Biochemist: The target is Abortive infection C-terminus, from Paraburkholderia caballeronis.

Target sequence: MTPSASVNALDFTAAAKHIRAAIEANEPATALDRVHVFMMKFLRTLCERRGITVTREKPLHSLMGEYVKHLRGGGHIESEMTERILKTSISNLEAMNAVRNDQSLAHDNPMLNHDEAVLIVSHIGGLVRFLKTIEAKIQANEQ

Starting minibinder sequence: DDELNKELYPDAIDYLISMLELLIAFNKNKKDIKELKKLKKEFKKYYKKVKKGELTEKEILKIIDKMLDKVEYYTKKFKKQ

Structural biologist: The structures and binding changes discussed here are all computed predictions, not laboratory measurements.

Biochemist: In binder helix 3, L68 lies against the target's R84, I85 and T88. What does L68→A do?

Structural biologist: It is computed to be unfavorable, so the parent sequence stays. Alanine reaches only R84. Binder L16 now touches target I85, but that probably cannot make up for the lost nonpolar bulk.

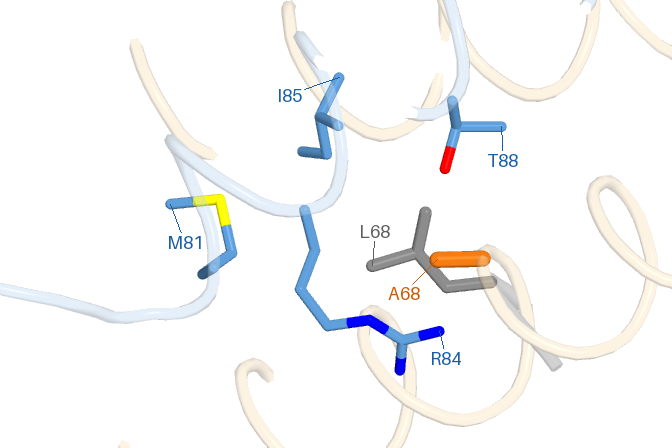
L68→A near target R84, I85 and T88, with the old side chain gray, the new one orange and target residues blue. The close-ups each come from a single predicted structure, whose polar contacts are dashed; the discussion ignores those that don't recur across predictions.

Biochemist: F26, in binder helix 1, contacts target E116 and I120. How about F26→M?

Structural biologist: Predicted binding is about the same, and the mutation is not kept. Methionine turns toward target A95, M96 and V99, apparently trading one patch for another of similar value.

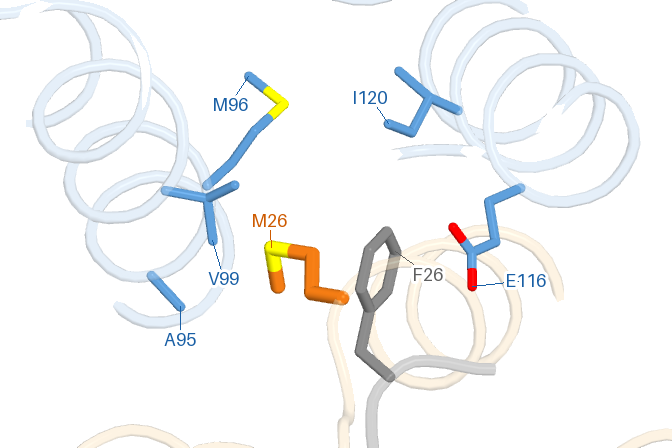
F26→M with target A95, M96, V99, E116 and I120.

Biochemist: And F78→L in helix 3, where the ring rests on target A95?

Structural biologist: That is computed to be neutral, so F78 remains. Leucine meets target V99 instead, suggesting that either hydrophobic side chain can find a place on this nonpolar stretch.

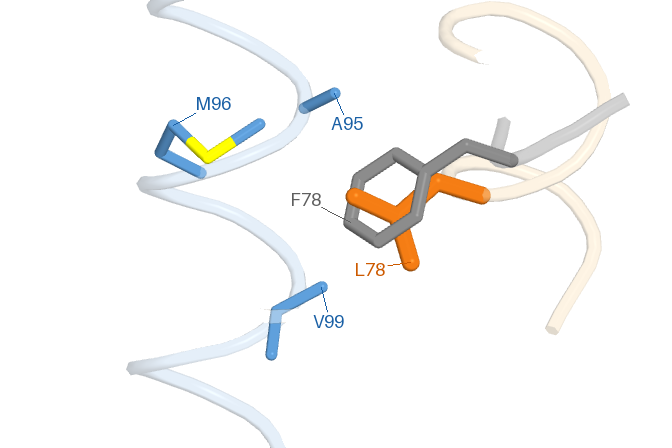
F78→L beside target A95, M96 and V99.

Biochemist: Binder N5, in a loop, hydrogen-bonds to target K137. What happens with N5→Q?

Structural biologist: The prediction hardly moves, and the parent sequence stands. Glutamine makes the same bond, presumably because it offers the same amide on a slightly longer arm.

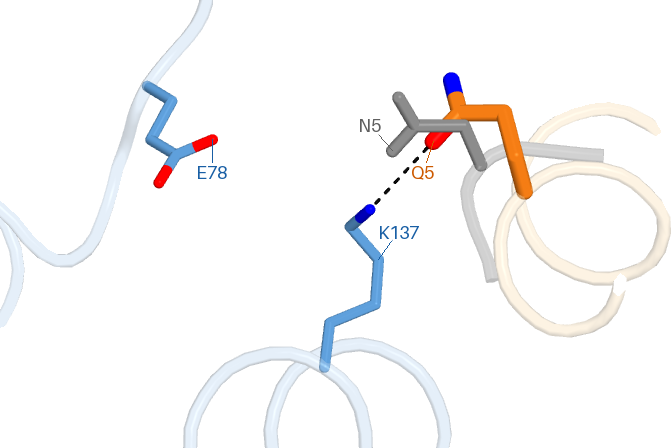
N5→Q near target E78 and K137.

Biochemist: A12 in helix 1 sits against target F130. How does A12→V fare?

Structural biologist: This design is computed to be unfavorable and is dropped. Valine contacts target I85 instead, while binder L4 and Y9 lose touch with target K137 and M81, respectively. A larger, branched side chain may nudge this end of the binder out of position.

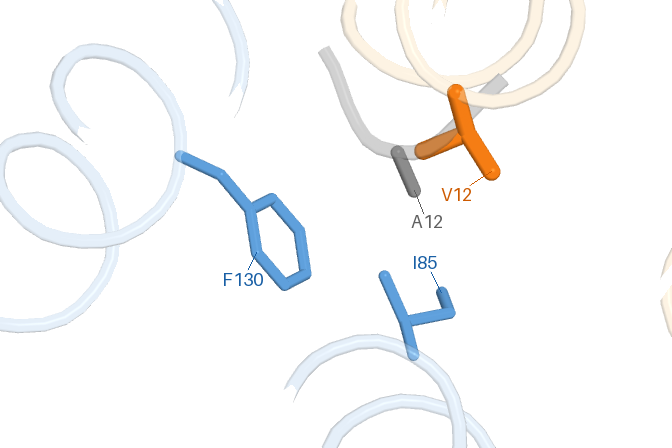
A12→V with target I85 and F130.

Biochemist: Consider Y15→L, L68→Y and K79→F together. Y15, in helix 1, touches target I85, S89, H123, G126 and L127, hydrogen-bonding to S89. L68 covers target R84, I85 and T88. K79, in helix 3, meets target A95, hydrogen-bonds to S91 and forms a salt bridge with E94.

Structural biologist: The combination is computed to be strongly unfavorable and is discarded. The binder cannot be placed reliably, so there are no new contacts to interpret, and this design cannot tell us which mutation is responsible.

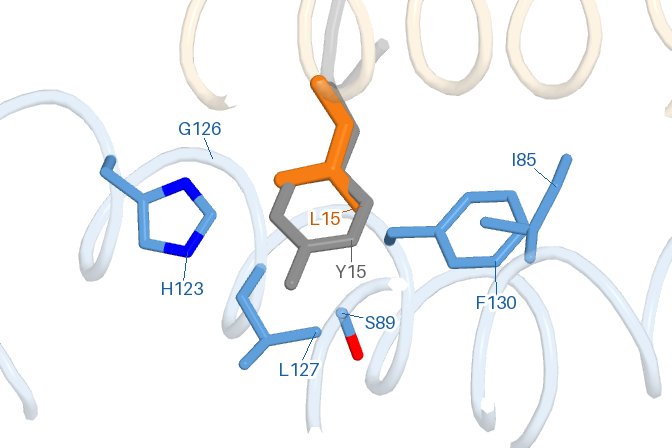
Y15→L, one of the combined mutations, with target I85, S89, H123 and L127.

Biochemist: What about L8→F, L22→K and E72→D? In helix 1, L8 contacts target F130 and T133, and L22 contacts target L119, I120 and H123. In helix 3, E72 pairs with target R84 and hydrogen-bonds to T88.

Structural biologist: Predicted binding falls sharply, so none is kept. F8 touches target M81 and F130, and D72 preserves the glutamate's contacts. K22 keeps leucine's neighbors, adds target M96 and hydrogen-bonds to H123, while binder N5 and D11 lose hydrogen bonds. A charge among nonpolar residues is a plausible cost, though its effect is not isolated.

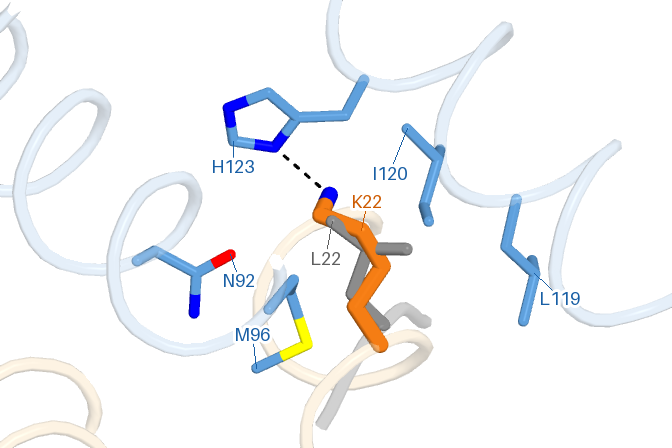
L22→K among target M96, L119, I120 and H123.

Biochemist: Take L68→E, E72→D and K79→Y. The original residues line helix 3, with L68 on target R84, I85 and T88, E72 on R84 and T88, and K79 on S91, E94 and A95.

Structural biologist: Together they are computed to be very unfavorable, leaving the parent sequence in place. No dependable arrangement of the complex emerges. Burying a charge at binder position 68 could be costly, but there are no contacts to confirm it.

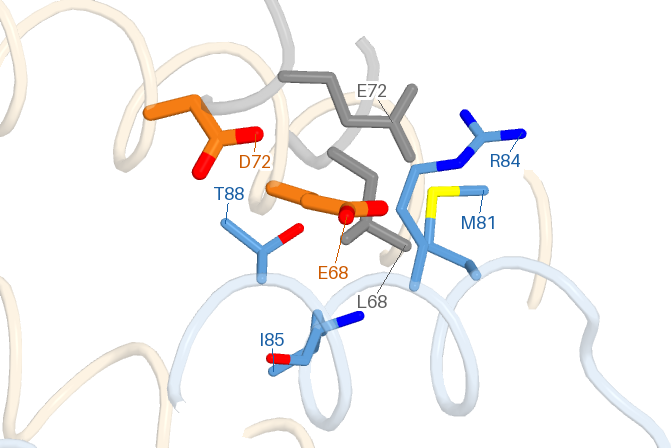
L68→E and E72→D with target M81, R84, I85 and T88.

Biochemist: What does Y15→L do alone? The tyrosine again starts among target I85, H123, G126 and L127, bonded to S89.

Structural biologist: It is computed to be favorable, and this design becomes the parent sequence. Leucine gives up target S89 and H123, keeps the others and adds F130. Binder L23 and F26 gain contact with target M96, although helix 3 loses some contacts, including K79's salt bridge. A compact nonpolar residue may let helix 1 settle better. The earlier loss with Y15→L therefore seems to involve the accompanying mutations.

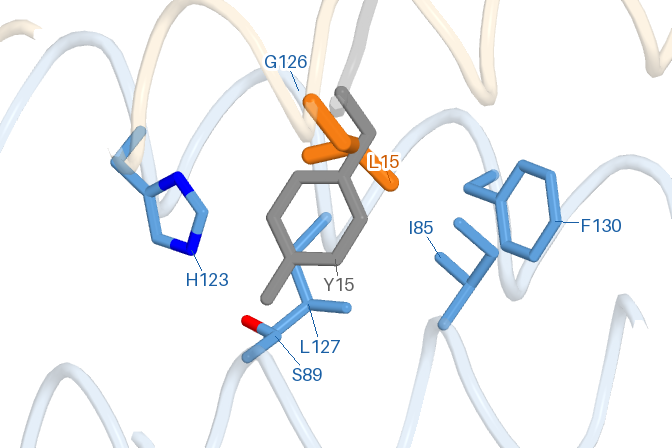
Y15→L with target I85, S89, H123, G126, L127 and F130.

Biochemist: How about E21→A, L22→F and A25→S in helix 1? E21 grazes target L119, L22 now contacts target M96, L119, I120 and H123, and A25 only brushes target E116 and L119.

Structural biologist: The set is computed to be strongly unfavorable and is left behind. A21 touches target L119 and S25 hydrogen-bonds to target E116, but F22 shifts to target A95, M96 and V99. The ring may not fit leucine's site, although the other mutations could contribute.

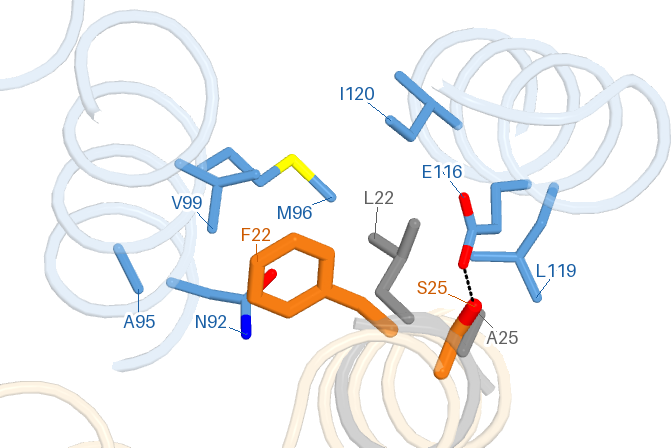
L22→F and A25→S with target A95, M96, V99, E116, L119 and I120.

Biochemist: Binder A12 still rests on target F130. What comes of A12→E?

Structural biologist: The computed effect is unfavorable, so alanine stays. Glutamate touches target I85 and F130 and hydrogen-bonds to T82, while target M81 exchanges binder Y9 and L61 for D65 and L68. As with valine, extra bulk seems to disturb the surrounding fit.

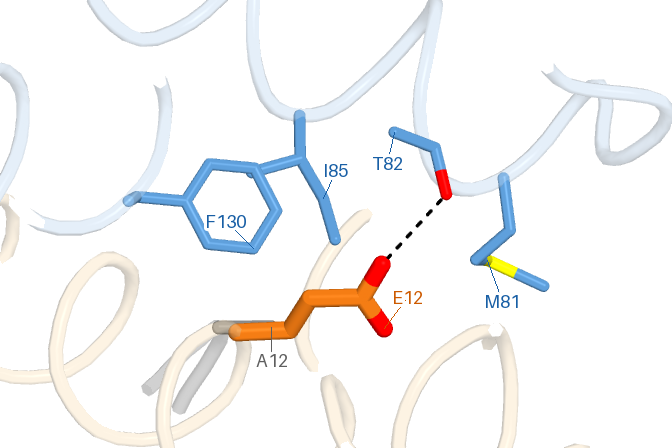
A12→E near target M81, T82, I85 and F130.

Biochemist: T75 in helix 3 now hydrogen-bonds to target N92. And T75→V?

Structural biologist: Predicted binding is essentially unchanged, and threonine is retained. Valine lies against target S91 and N92, and the backbone of binder M19 picks up a hydrogen bond to N92. The hydroxyl appears dispensable when a similar shape fills the space.

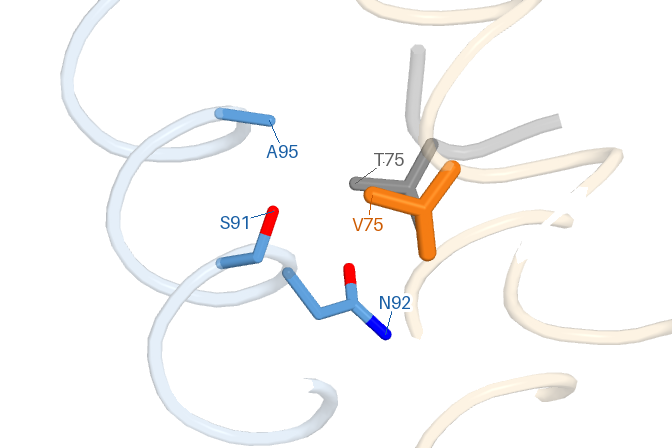
T75→V beside target S91, N92 and A95.

Biochemist: In this parent sequence, K79 contacts only target A95. What does K79→T do?

Structural biologist: It is computed to be neutral and is not adopted. Threonine scarcely reaches A95. With the lysine's polar contacts already gone, there is probably little to lose.

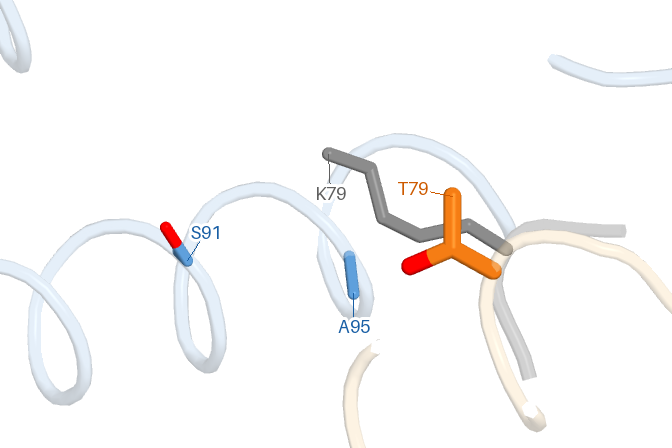
K79→T with target S91 and A95.

Biochemist: E42, in binder helix 2, has no consistent contact with the target. What about E42→K?

Structural biologist: The charge reversal makes no real difference to the prediction, so E42 stays. Lysine finds no lasting partner either, likely because the position lies away from the interface.

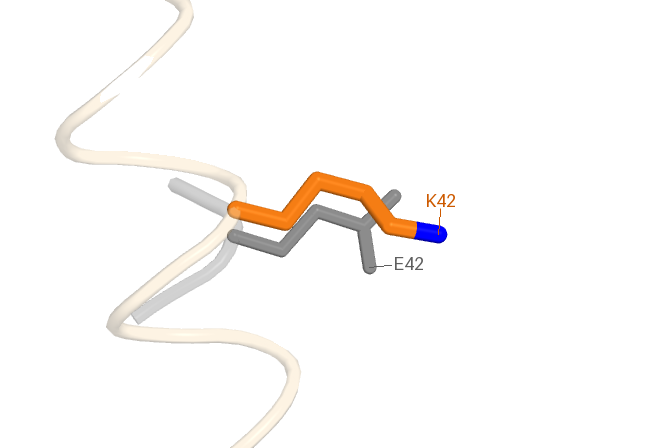
E42→K, with no target residue close enough to be drawn.

Biochemist: Binder E72 has a salt bridge to target R84 and a hydrogen bond to T88. How does E72→I turn out?

Structural biologist: It is computed to be about level with the parent sequence, which is retained. Isoleucine loses both polar interactions but still leans on T88. Nonpolar contact may compensate, or those bonds may be worth little where water competes for them.

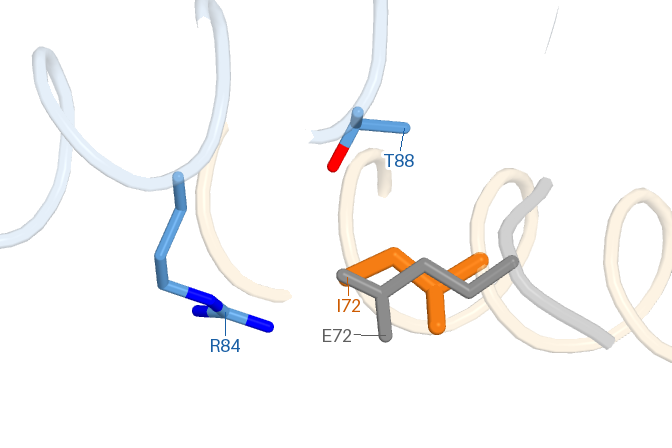
E72→I next to target R84 and T88.

Biochemist: Binder L15 contacts target I85, G126, L127 and F130. What happens with L15→K?

Structural biologist: That mutation is computed to be unfavorable, and leucine stays. Lysine keeps target I85 and L127 and hydrogen-bonds to the side chain and backbone of H123, but loses G126 and F130. Binder D11 also loses its salt bridge to target R129. The new bonds probably do not repay the cost of putting a charge in this largely nonpolar site.

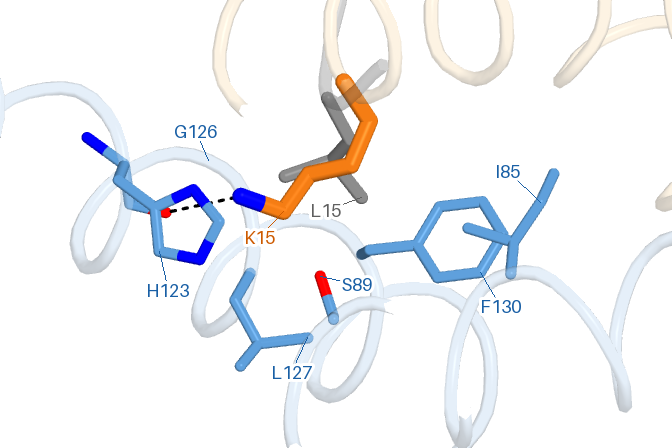
L15→K among target I85, H123, G126, L127 and F130.

Biochemist: What about L8→Y, D65→N and L68→I? L8 touches target F130 and T133. In helix 3, D65 forms a salt bridge with target R84, and L68 meets target R84, I85 and T88.

Structural biologist: This design is computed to be favorable and becomes the parent sequence. Y8 spans target M81, F130, I134 and K137 and hydrogen-bonds to T82. N65 only skims target M81 and R84, and I68 keeps leucine's contacts. Binder Y9 loses target M81, and binder E72 loses its hydrogen bond to target T88. Tyrosine's broad ring and polar tip could explain the gain, but no design separates these mutations.

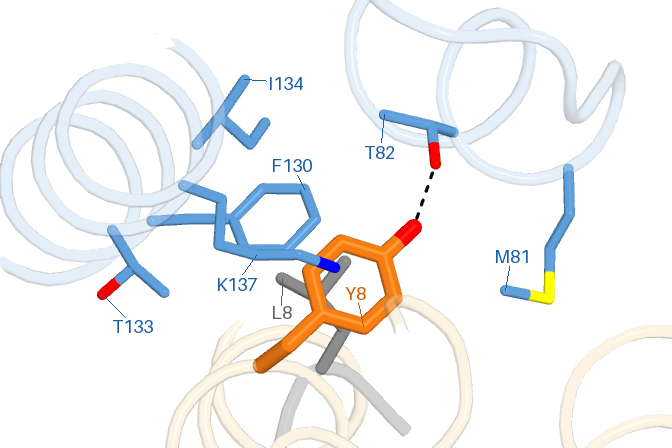
L8→Y with target M81, T82, F130, T133, I134 and K137.

Biochemist: Which design is best overall?

Structural biologist: The one carrying L8→Y, Y15→L, D65→N and L68→I, whose binding is computed to be far more favorable than that of the starting design.

Final sequence: DDELNKEYYPDAIDLLISMLELLIAFNKNKKDIKELKKLKKEFKKYYKKVKKGELTEKEILKIINKMIDKVEYYTKKFKKQ

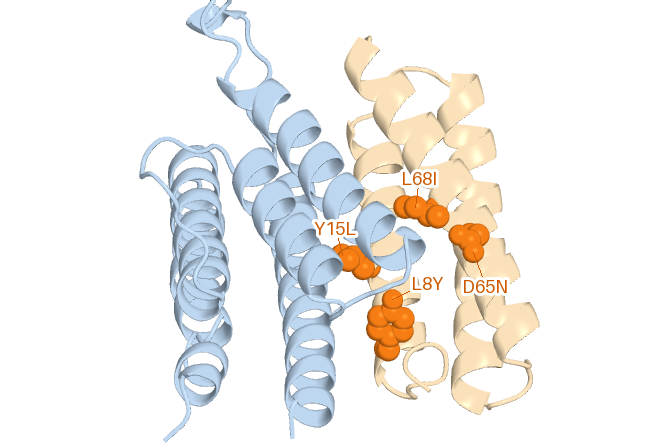
The final complex, with the target pale blue, the binder pale orange and side chains that differ from the start as orange spheres.

Biochemist: So what does this target want from a binder?

Structural biologist: The predictions favor a largely hydrophobic face built from helices 1 and 3. On helix 1, that means a small alanine at 12 against target F130, and leucine at 15 against target G126, L127 and F130. On helix 3, position 68 wants an aliphatic side chain large enough to reach target I85 and T88, such as leucine or isoleucine. Tyrosine at 8, near target M81 and T82, and leucine at 22, against target L119 and I120, also look favored, though that evidence comes from combined mutations.

Around this core, binder F26 and F78 cover target M96 and V99, and each position tolerates another hydrophobic residue. Binder D11 and D14 pair with target R129, and binder D69 and E72 with target R84, although the charge at 72 appears optional. Binder positions 5, 42, 75 and 79 also accept the single mutations tried.

The predictions argue against enlarging position 12, shrinking 68 to alanine or placing lysine at 15. Less certainly, they disfavor charged or aromatic residues at 22 and 68. Within the core, they favor a good nonpolar fit over a hydrogen bond gained at its expense.